Walking through an antibody interface on a type I restriction endonuclease

The target is a type I restriction endonuclease from Burkholderiales, possibly only one domain of it. Enzymes of this family help bacteria cut up foreign DNA. The site poses a mixed chemical problem. Its strands and loops place positively charged arginines and a lysine close to acidic residues, and between them lie greasy or aromatic patches built from phenylalanine, tyrosine, leucine and proline. A binder has to answer the charges with opposite charges, cover the apolar patches with side chains that fit, and use its backbone where the target's strands offer hydrogen bonds. The binder here is an antibody Fv, a heavy and a light variable domain. Structures and outcomes alike are computed: every effect below is a model's estimate of the interface, and no experiment has tested it.

Target sequence: MAQNTNEAFSRVKIDAQLRDEGWDVLDTNAVRFEYVLPDRTKADYVLCDRNGRALAVIEAKKASINPTEAEAQAKGYAEQLHVPYIFLANGDEIRFWEWQREAFPRVVKTFFSQGDLERRAATAQVKRDPMTVPVDRRIVERDYQIDCIDTLDLPWNFRTS

Starting binder sequence: VH: EVQLVESGGGVVQPGRSLRLSCAASGFTFKDYFMHWVRQAPGKGPEWVAVIGTSDGNTHSADSVKGRFTISRDNSFNTLYLQMNSLGPEDTAVYYCAREEPYKINNLWIVIIQFWGQGTLVTVSS VL: QSVLTQPPSVSGAPGQRVTISCTGSSSNFGRSISIHWYQQLPGRAPKLLIFDNKNRPSGVPDRFSGSKSGTSASLAITGLQTEDEAYYYCQSLGSKDDADVFGGGTKVTVL

The predicted pose of the binder on its target:
């Protein structure tokens, strides 16, 4: 009860912080809210580029949660989605993490805009951090679903005519 | 053709147990997450439980946690639901269902697409 | 109790357009969440009709369409046919800490 109330209040603040940086939190192509991952865990937000491709996850957690546990949860989401960026936010503080290149998140003043994340992603394709953390396969139990399926191979056949 | 055939439903008294089975064919059963979803008369569907590709990865609705156990036998392509301490609120058609992933860009959209025809469980005196 | 609210019934003549609303009780519904739609013919299991707000699986006629604004999800049936008489349910997908939530359903009657 109290945890749900605090979480809802944090999300109102996070929505405002995202809007301040130009994100439309109502646009499913740009932002996904309460995104359910293949293992049935839930990322609070997924931020996408202008083409609907995921770039970052946001983990919205209470300040009282163990920071190491929150980081592990967010890393699990980012790994399943294959996105390079994590934000850890509680409505007051925002931490940013390039989890494949950096050992720890760092405090930032604002969320990054869609354009900023797109530019960072394009730059990261040219550079590689040797401290990349190996993929934790325990997070994804549906490897066959992830490995076998893309937009062109959907079982229900999307028609593009 | 994907086929899911539920069995084991019937009329039972409150407090009793019942075991449902779902025979799967037309696909590689061991590779799919499987669900039980129930529908009480005149109501919408209610999700009951999910099992991953092995017996150890299960999750259940709070309304049945501790009473119902989902399991599978990949050798016989069969999904099970063990239902204990049944009450009148458990009266429903029970559906076996296969979870489907869709990939749009680099996002997965997971849905419950293929459903069996269901087996009726009635809990009454 | 269903978290997703649908009208109990809608009706239309053959060839007409009908719409079915789906409204969540939480403030989170006004955000970018995914809503799925199912058709259930009498005596049959539910069948997926629309997923992720607007996408049609193969085999679903294009007279069925879905949309979601920040306040409501909608299923539209254009060119209504007698075979469309059924119950329709919206759904939001749950995490492992939450159940999947289905709406209470809408009966579509073809006049």
């Amino acid at each position: 009860m109290a945890q749900n109330t605090n979480e809802a209040f944090s999300r109102v603040k996070i929505d405002a912080q995202l809007r301040d940086e130009g994100w439309d939190v109502l646009d499913t192509n740009a932002v996904r809210f309460e995104y359910v991952l293949p293992d049935r865990t839930k990322a609070d937000y997924v931020l996408c580029d202008r083409n609907g491709r995921a770039l970052a996850v946001i983990e919205a957690k209470k300040a009282s949660i163990n920071p190491t546990e929150a980081e592990a949860q967010a890393k699990g989401y980012a790994e399943q989605l294959h996105v390079p960026y994590i934000f850890l936010a509680n409505g007051d503080e925002i931490r940013f993490w390039e989890w494949q290149r950096e050992a720890f998140p760092r405090v930032v003043k604002t969320f990054f805009s869609q354009g900023d994340l797109e530019r960072r992603a394009a730059t990261a394709q040219v550079k590689r951090d040797p401290m990349t953390v190996p993929v934790d396969r325990r997070i994804v139990e549906r490897d066959y679903q992830i490995d076998c399926i893309d937009t062109l191979d959907l079982p229900w056949n999307f028609r593009t005519s | 053709e994907v086929q899911l055939v539920e069995s084991g439903g019937g009329v039972v008294q409150p407090g009793r147990s019942l075991r449902l089975s779902c025979a799967a064919s037309g696909f590689t059963f061991k590779d799919y997450f499987m669900h039980w979803v129930r529908q009480a008369p005149g109501k919408g569907p209610e999700w009951v439980a999910v099992i991953g590709t092995s017996d150890g990865n299960t999750h259940s609705a709070d309304s049945v946690k501790g009473r119902f156990t989902i399991s599978r036998d990949n050798s016989f392509n069969t999904l099970y639901l063990q239902m204990n301490s049944l009450g009148p609120e458990d009266t429903a058609v029970y559906y076996c269902a296969r979870e489907e992933p869709y990939k749009i860009n680099n996002l997965w959209i997971v849905i419950i697409q293929f459903w069996g025809q269901g087996t009726l469980v009635t809990v009454s005196s | 109790q269903s978290v997703l609210t649908q009208p109990p019934s809608v009706s239309g003549a053959p060839g007409q357009r009908v719409t079915i609303s789906c409204t969540g009780s939480s403030s989170n519904f006004g955000r970018s969440i995914s809503i799925h739609w199912y058709q259930q013919l009498p005596g049959r299991a539910p069948k997926l009709l629309i997923f992720d707000n607007k996408n049609r699986p193969s085999g679903v006629p294009d007279r069925f369409s879905g949309s979601k604004s920040g306040t409501s999800a909608s299923l539209a049936i254009t060119g209504l046919q007698t075979e469309d008489e059924a119950y329709y349910y919206c759904q939001s997908l749950g995490s492992k800490d939450d159940a999947d939530v289905f709406g209470g359903g809408t009966k579509v009657t073809v006049l």

Binder residues carry the prefix H: (heavy) or L: (light) and are numbered straight along each chain, not by an antibody scheme. Residues without a prefix belong to the target. In the starting design, H:Glu99 and L:Asp100 form salt bridges with Arg40, L:Asp52 with Arg32, L:Asp98 with Lys42, and L:Arg31 with Asp15. H:Leu107 lies against Arg32 and Tyr35, and H:Trp108 against Pro38. This is the first working design.

The first mutant has tyrosine in place of H:Thr53, in the second heavy-chain loop. Its predicted affinity is about unchanged, so the working design stays as it is. The threonine only brushes Glu141, and the tyrosine finds no lasting partner. The pose shifts a little and H:Phe33 gains contact with Arg40, but the larger aromatic ring itself has nothing to hold, which probably explains the flat result.

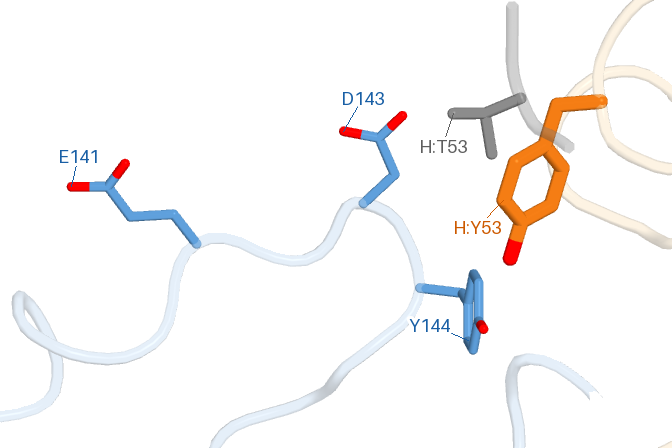
Tyrosine (orange) in place of H:Thr53 (gray), with target residues Glu141, Asp143 and Tyr144 in blue. In every panel, a dashed line is a polar contact in that particular model; a bond that most other predictions lack is treated as absent in the text.

The next mutant puts proline in place of H:Trp108, in the long third heavy-chain loop. It brings a predicted gain and becomes the working design. Position 108 keeps its backbone hydrogen bond to Tyr35 and its contact with Pro38, and the proline also reaches Leu81. Elsewhere, H:Asn106 loses its contacts with Ala54, and L:Asn28 its hydrogen bond to Glu34. A likely reason for the gain is that a compact apolar ring suits this apolar spot better than the bulky indole.

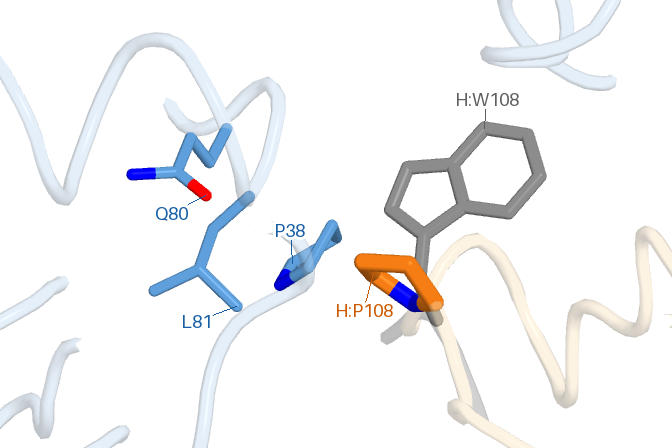
Proline in place of H:Trp108, with target residues Pro38, Gln80 and Leu81; the old binder is laid onto the new pose.

Glutamate in place of H:Lys103, in the same loop, is predicted to diminish binding, and the substitution is dropped. The lysine sits loosely near His82, Ile139, Leu154 and Trp156; the glutamate stays near His82 alone. Around it, H:Val110 leaves Pro38, L:Gly94 loses its backbone hydrogen bond to Arg40, and L:Ser95 leaves Lys42, while L:Ser32 gains a hydrogen bond to the backbone of Phe33. The loss may come more from this wider rearrangement than from the weak contacts of residue 103.

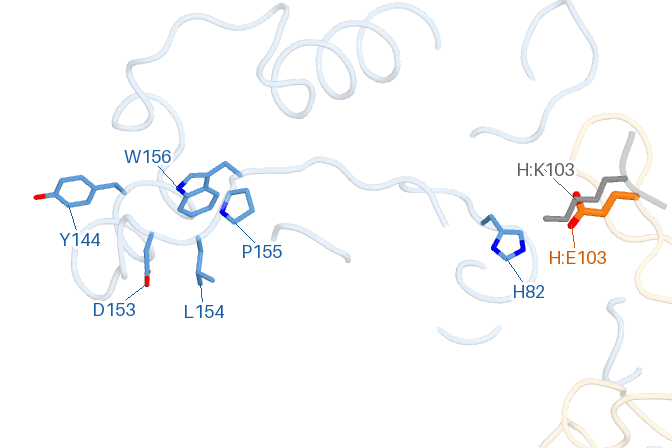
Glutamate in place of H:Lys103, with target residues His82, Tyr144, Asp153, Leu154, Pro155 and Trp156.

Next comes alanine in place of H:Leu107, again in the third heavy-chain loop. The predicted effect is strongly negative, and the working design stands. The leucine lies against Arg32 and Tyr35. For the alanine mutant the model settles on no reliable placement, so there are no new contacts to read. The simplest inference is that alanine is too small to fill the space the leucine covers.

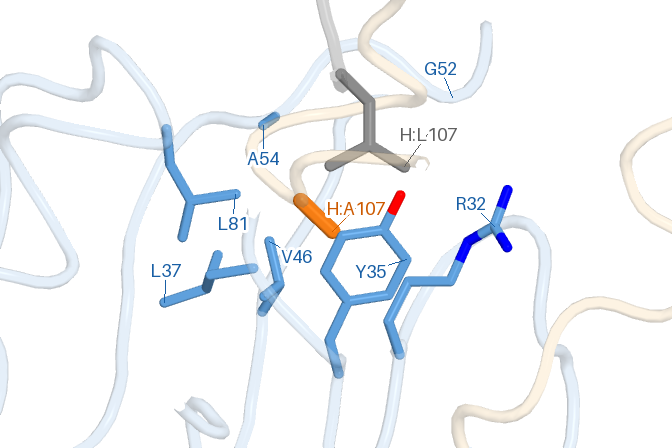
Alanine in place of H:Leu107, laid onto the earlier design's pose, with target residues Arg32, Tyr35, Leu37, Val46, Gly52, Ala54 and Leu81.

Another mutant combines three neighbouring substitutions: glutamine in place of H:Tyr102, glutamate in place of H:Lys103 and valine in place of H:Ile104. Its predicted affinity falls, and none is kept. The glutamine gains contact with Val140 and the glutamate with Trp156, whereas the valine loses the isoleucine's faint touch on Gly52 and Asp143. The glutamate was already unfavorable alone, so it may account for the drop; the shares of the other two can't be separated.

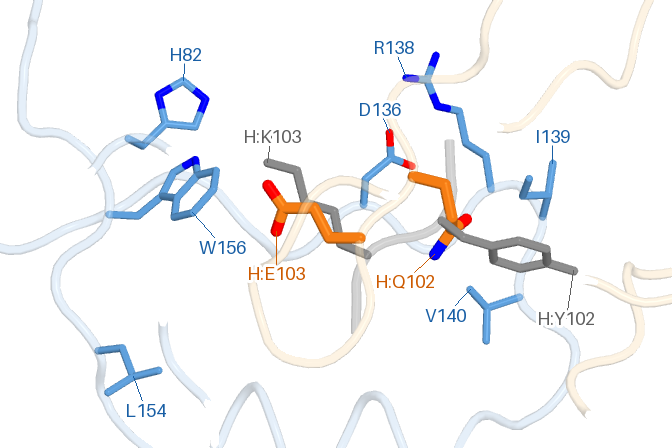
Glutamine in place of H:Tyr102 and glutamate in place of H:Lys103, with target residues His82, Asp136, Arg138, Ile139, Val140, Leu154 and Trp156.

Now arginine takes the place of H:Pro108. This mutant shows a large predicted loss, and the proline stays. The proline touches Pro38 and Leu81, and its backbone bonds to Tyr35. With arginine, the model gives no pose that can be trusted. A long, charged side chain is probably a poor match for the apolar surface that proline covers.

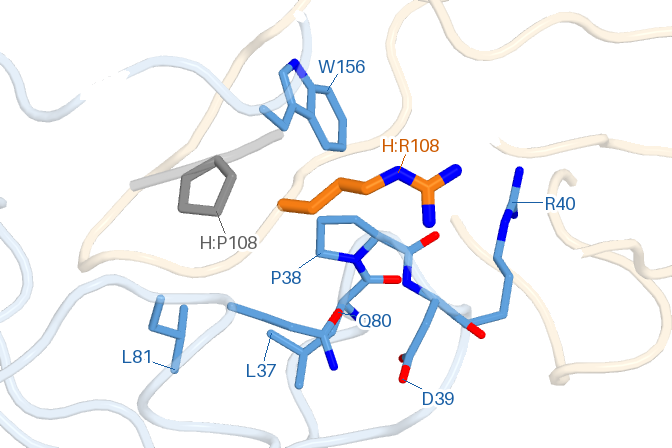
Arginine in place of H:Pro108, laid onto the earlier design's pose, with target residues Leu37, Pro38, Asp39, Arg40, Gln80, Leu81 and Trp156.

Position 107 returns, this time with tyrosine in place of H:Leu107. The mutant is predicted to bind far less well, and the substitution is not adopted. Once more the model finds no dependable placement, so the leucine's contacts with Arg32 and Tyr35 have no counterpart to compare. Set beside the alanine result, this suggests a space matched to leucine: alanine underfills it, and tyrosine is probably too bulky.

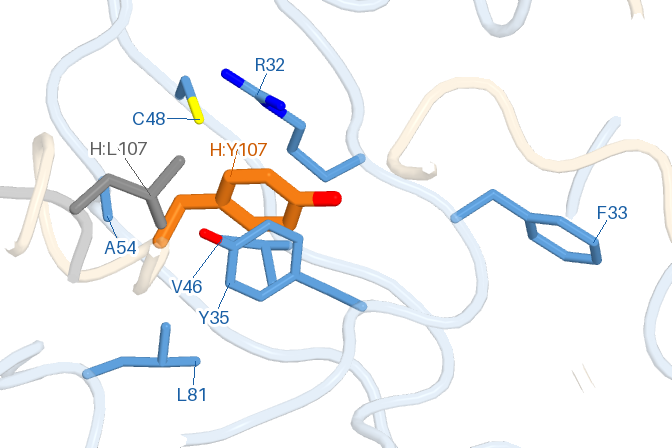
Tyrosine in place of H:Leu107, laid onto the earlier design's pose, with target residues Arg32, Phe33, Tyr35, Val46, Cys48, Ala54 and Leu81.

The next mutant carries proline in place of H:Glu99, alanine in place of H:Pro101 and arginine in place of L:Gly94, the last in the third light-chain loop. Predicted affinity falls a long way, and all three are discarded. Residue 99 has no lasting contact in either version of this pose. The alanine gives up Ile139 and Asn157. The new arginine lacks glycine's backbone hydrogen bond to Arg40 and sits near Lys42, a like charge, while L:Lys96 loses its backbone pairing with Arg40. That damage around Arg40 is a plausible cause, but the substitutions were not tested apart.

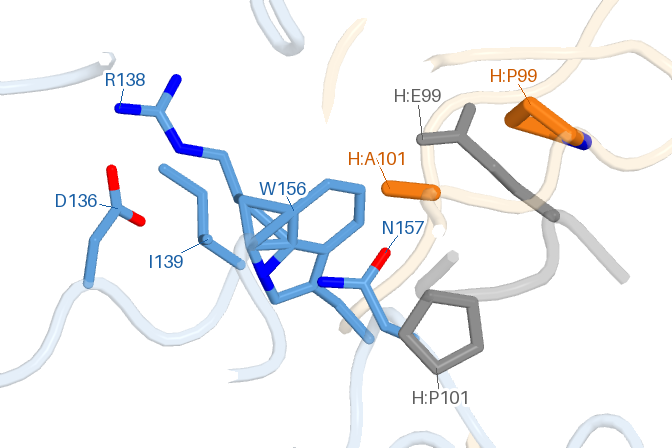
Alanine in place of H:Pro101 and proline in place of H:Glu99, with target residues Asp136, Arg138, Ile139, Trp156 and Asn157.

Leucine in place of L:Lys54, in the second light-chain loop, leaves the predicted affinity about level, and the lysine is retained. It only grazes Asn29, and the leucine has no steady contact. With so little interaction to lose, a neutral result is unsurprising.

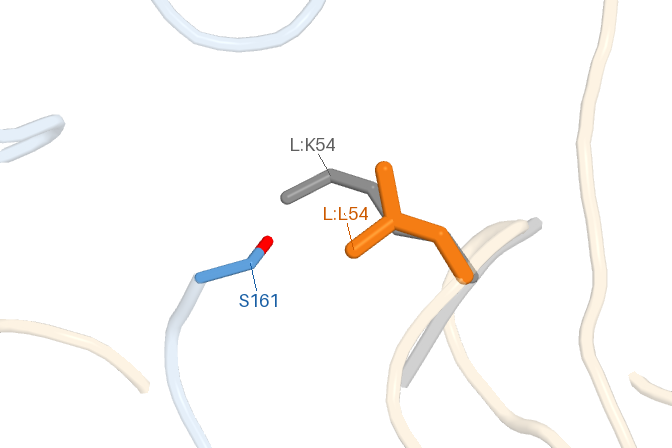
Leucine in place of L:Lys54, with target residue Ser161; the old binder is laid onto the new pose.

Three substitutions arrive together next: tyrosine in place of H:Thr53, leucine in place of H:Arg98 at the start of the third heavy-chain loop, and glutamate in place of L:Gly30 in the first light-chain loop. The mutant is predicted to boost binding, and all three enter the working design. The tyrosine lies loosely by Arg138, where the threonine was near Arg159. Residue 98 makes no lasting contact before or after, and the glutamate loses glycine's light touch on Thr28. These contacts don't explain the gain. Tyrosine at 53 was neutral alone in an earlier background, and the other two have no separate test.

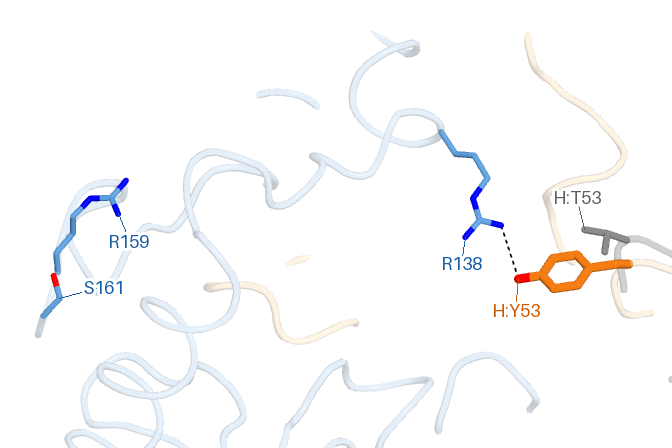
Tyrosine in place of H:Thr53, with target residues Arg138, Arg159 and Ser161.

The following mutant joins threonine in place of H:Glu100, tyrosine in place of H:Leu107 and asparagine in place of L:Asp52. It suffers a large predicted loss, and nothing is carried forward. In the working design, H:Glu100 forms a salt bridge with Arg142 and L:Asp52 one with Arg32. Both replacements remove a negative charge, but the mutant has no pose worth interpreting. Tyrosine at 107 was already very unfavorable alone and could be enough to explain this, so the other two remain unjudged.

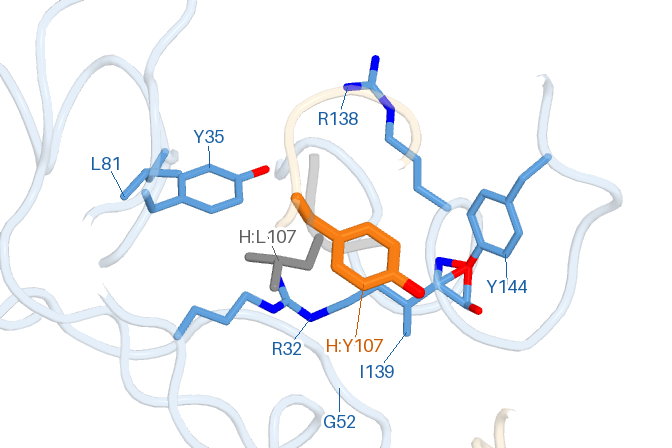
Tyrosine in place of H:Leu107, with target residues Arg32, Tyr35, Gly52, Leu81, Arg138, Ile139 and Tyr144.

Leucine in place of L:Pro57, at the edge of the second light-chain loop, gives a predicted gain and is carried forward. Neither residue holds a steady target contact. The shifted pose even loses H:Leu107's contact with Arg32 and L:Leu93's with Val36, so the listed contacts leave the improvement unexplained.

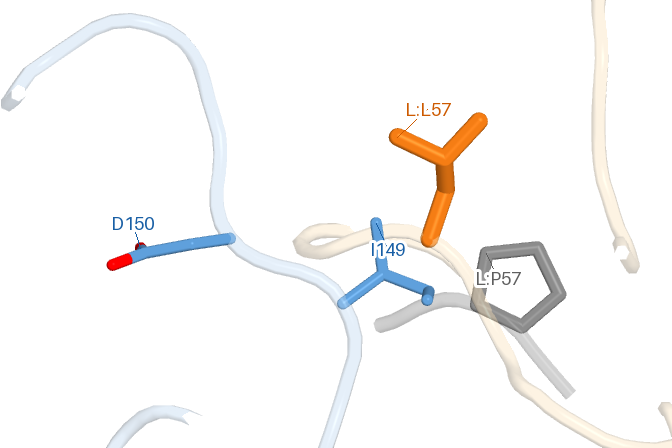
Leucine in place of L:Pro57, with target residues Ile149 and Asp150.

With leucine in place of H:Tyr102, the predicted effect is close to nil, and the tyrosine remains. Neither side chain keeps a lasting contact with the target, which fits a position where the swap from aromatic to aliphatic matters little.

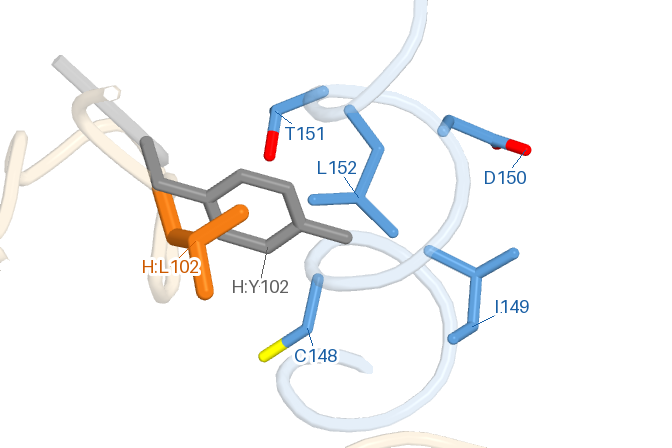
Leucine in place of H:Tyr102, with target residues Cys148, Ile149, Asp150, Thr151 and Leu152.

Another triple mutant has aspartate in place of H:Pro101, valine in place of H:Ile104 and lysine in place of L:Leu93. It is predicted to bind much more weakly, and the working design is untouched. The aspartate only skims Pro38, where the proline made firm contact, and residue 104 has no steady partner either way. The new lysine touches Val36 but lies close to Arg40. Backbone hydrogen bonds from L:Gly94 and L:Lys96 to Arg40 vanish, although H:Asn106 regains Ala54. Repulsion between like charges at Arg40 may contribute, but no single substitution can be blamed.

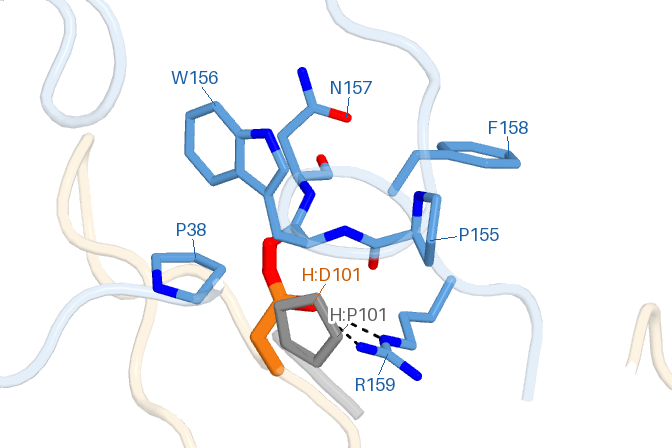
Aspartate in place of H:Pro101, with target residues Pro38, Pro155, Trp156, Asn157, Phe158 and Arg159; the old binder is laid onto the new pose.

Serine in place of L:Arg31, in the first light-chain loop, causes a large predicted loss, and the arginine stays. It forms a salt bridge with Asp15 and lies against Leu26 and Phe33; the serine merely brushes Arg11 and Phe33. Here one substitution stands alone, and the likely reason is direct: serine is short and uncharged, so it cannot replace the salt bridge.

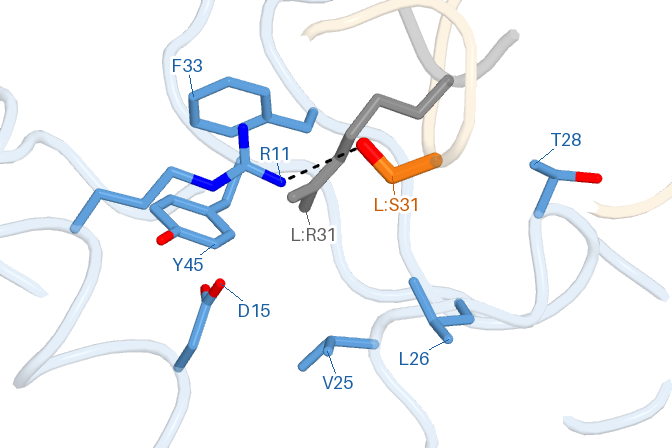
Serine in place of L:Arg31, with target residues Arg11, Asp15, Val25, Leu26, Thr28, Phe33 and Tyr45.

Methionine in place of L:Lys96, in the third light-chain loop, is predicted to improve binding and joins the working design. Both residues pair with Arg40 backbone to backbone, and both lie against it. What changes is the charge: methionine probably helps by keeping the contact without placing a positive group beside the arginine.

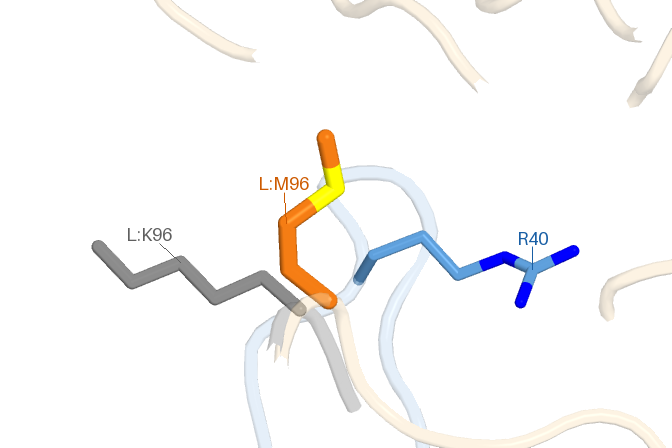
Methionine in place of L:Lys96, with target residue Arg40.

Threonine in place of L:Lys54 leaves predicted affinity essentially where it was, and the lysine is kept. In this pose the lysine has a hydrogen bond to Asn29, which the threonine lacks. As the leucine mutant was also neutral, that bond probably contributes little.

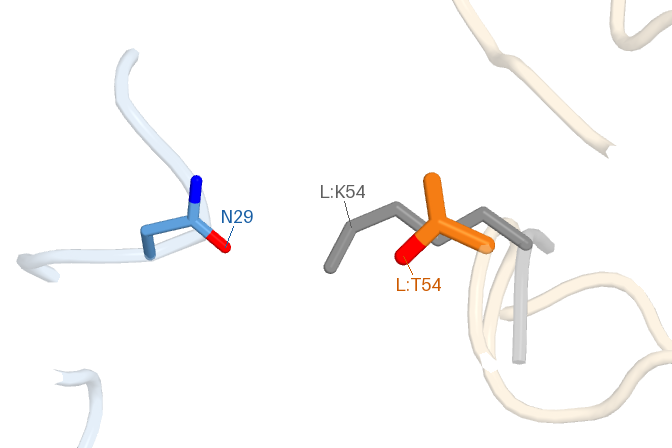
Threonine in place of L:Lys54, with target residue Asn29.

The best design is therefore the one that gained methionine at L:96. It differs from the start by tyrosine at H:53, leucine at H:98, proline at H:108, glutamate at L:30, leucine at L:57 and methionine at L:96, and its overall predicted gain over the start is large. In its modelled interface, H:Glu99 and L:Asp100 hold Arg40, L:Asp52 holds Arg32, and L:Arg31 holds Asp15.

Final binder sequence: VH: EVQLVESGGGVVQPGRSLRLSCAASGFTFKDYFMHWVRQAPGKGPEWVAVIGYSDGNTHSADSVKGRFTISRDNSFNTLYLQMNSLGPEDTAVYYCALEEPYKINNLPIVIIQFWGQGTLVTVSS VL: QSVLTQPPSVSGAPGQRVTISCTGSSSNFERSISIHWYQQLPGRAPKLLIFDNKNRLSGVPDRFSGSKSGTSASLAITGLQTEDEAYYYCQSLGSMDDADVFGGGTKVTVL

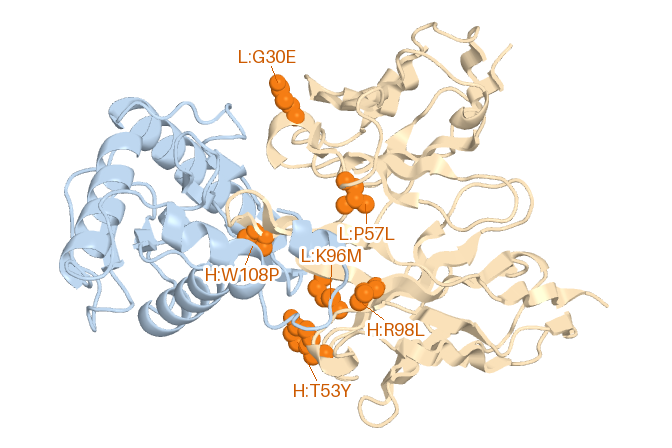
The whole final complex, target in pale blue and binder in pale orange, with side chains that differ from the start as orange spheres.

What does this target want from a binder? The clearest predictions favor leucine at H:107, against Tyr35, since both a smaller and a larger aromatic residue fare far worse; a compact apolar proline at H:108, against Pro38 and Leu81, ahead of tryptophan and far ahead of arginine; and a long, positive arginine at L:31 to meet Asp15. Around Arg40, they favor an uncharged, flexible side chain at L:96 that keeps the backbone pairing. Adding positive charge nearby, at L:93 or L:94, looks risky, though both cases came with other substitutions. Acidic residues at H:99, L:52 and L:100 match the target's arginines in the final model, but no mutant tests any of them alone. Glutamate at H:103 is best avoided. Positions L:54 and, on one single test, H:102 appear tolerant. Leucine at L:57 is favored for reasons the contacts don't show, and the benefit shared by H:53, H:98 and L:30 can't yet be assigned to any one of them.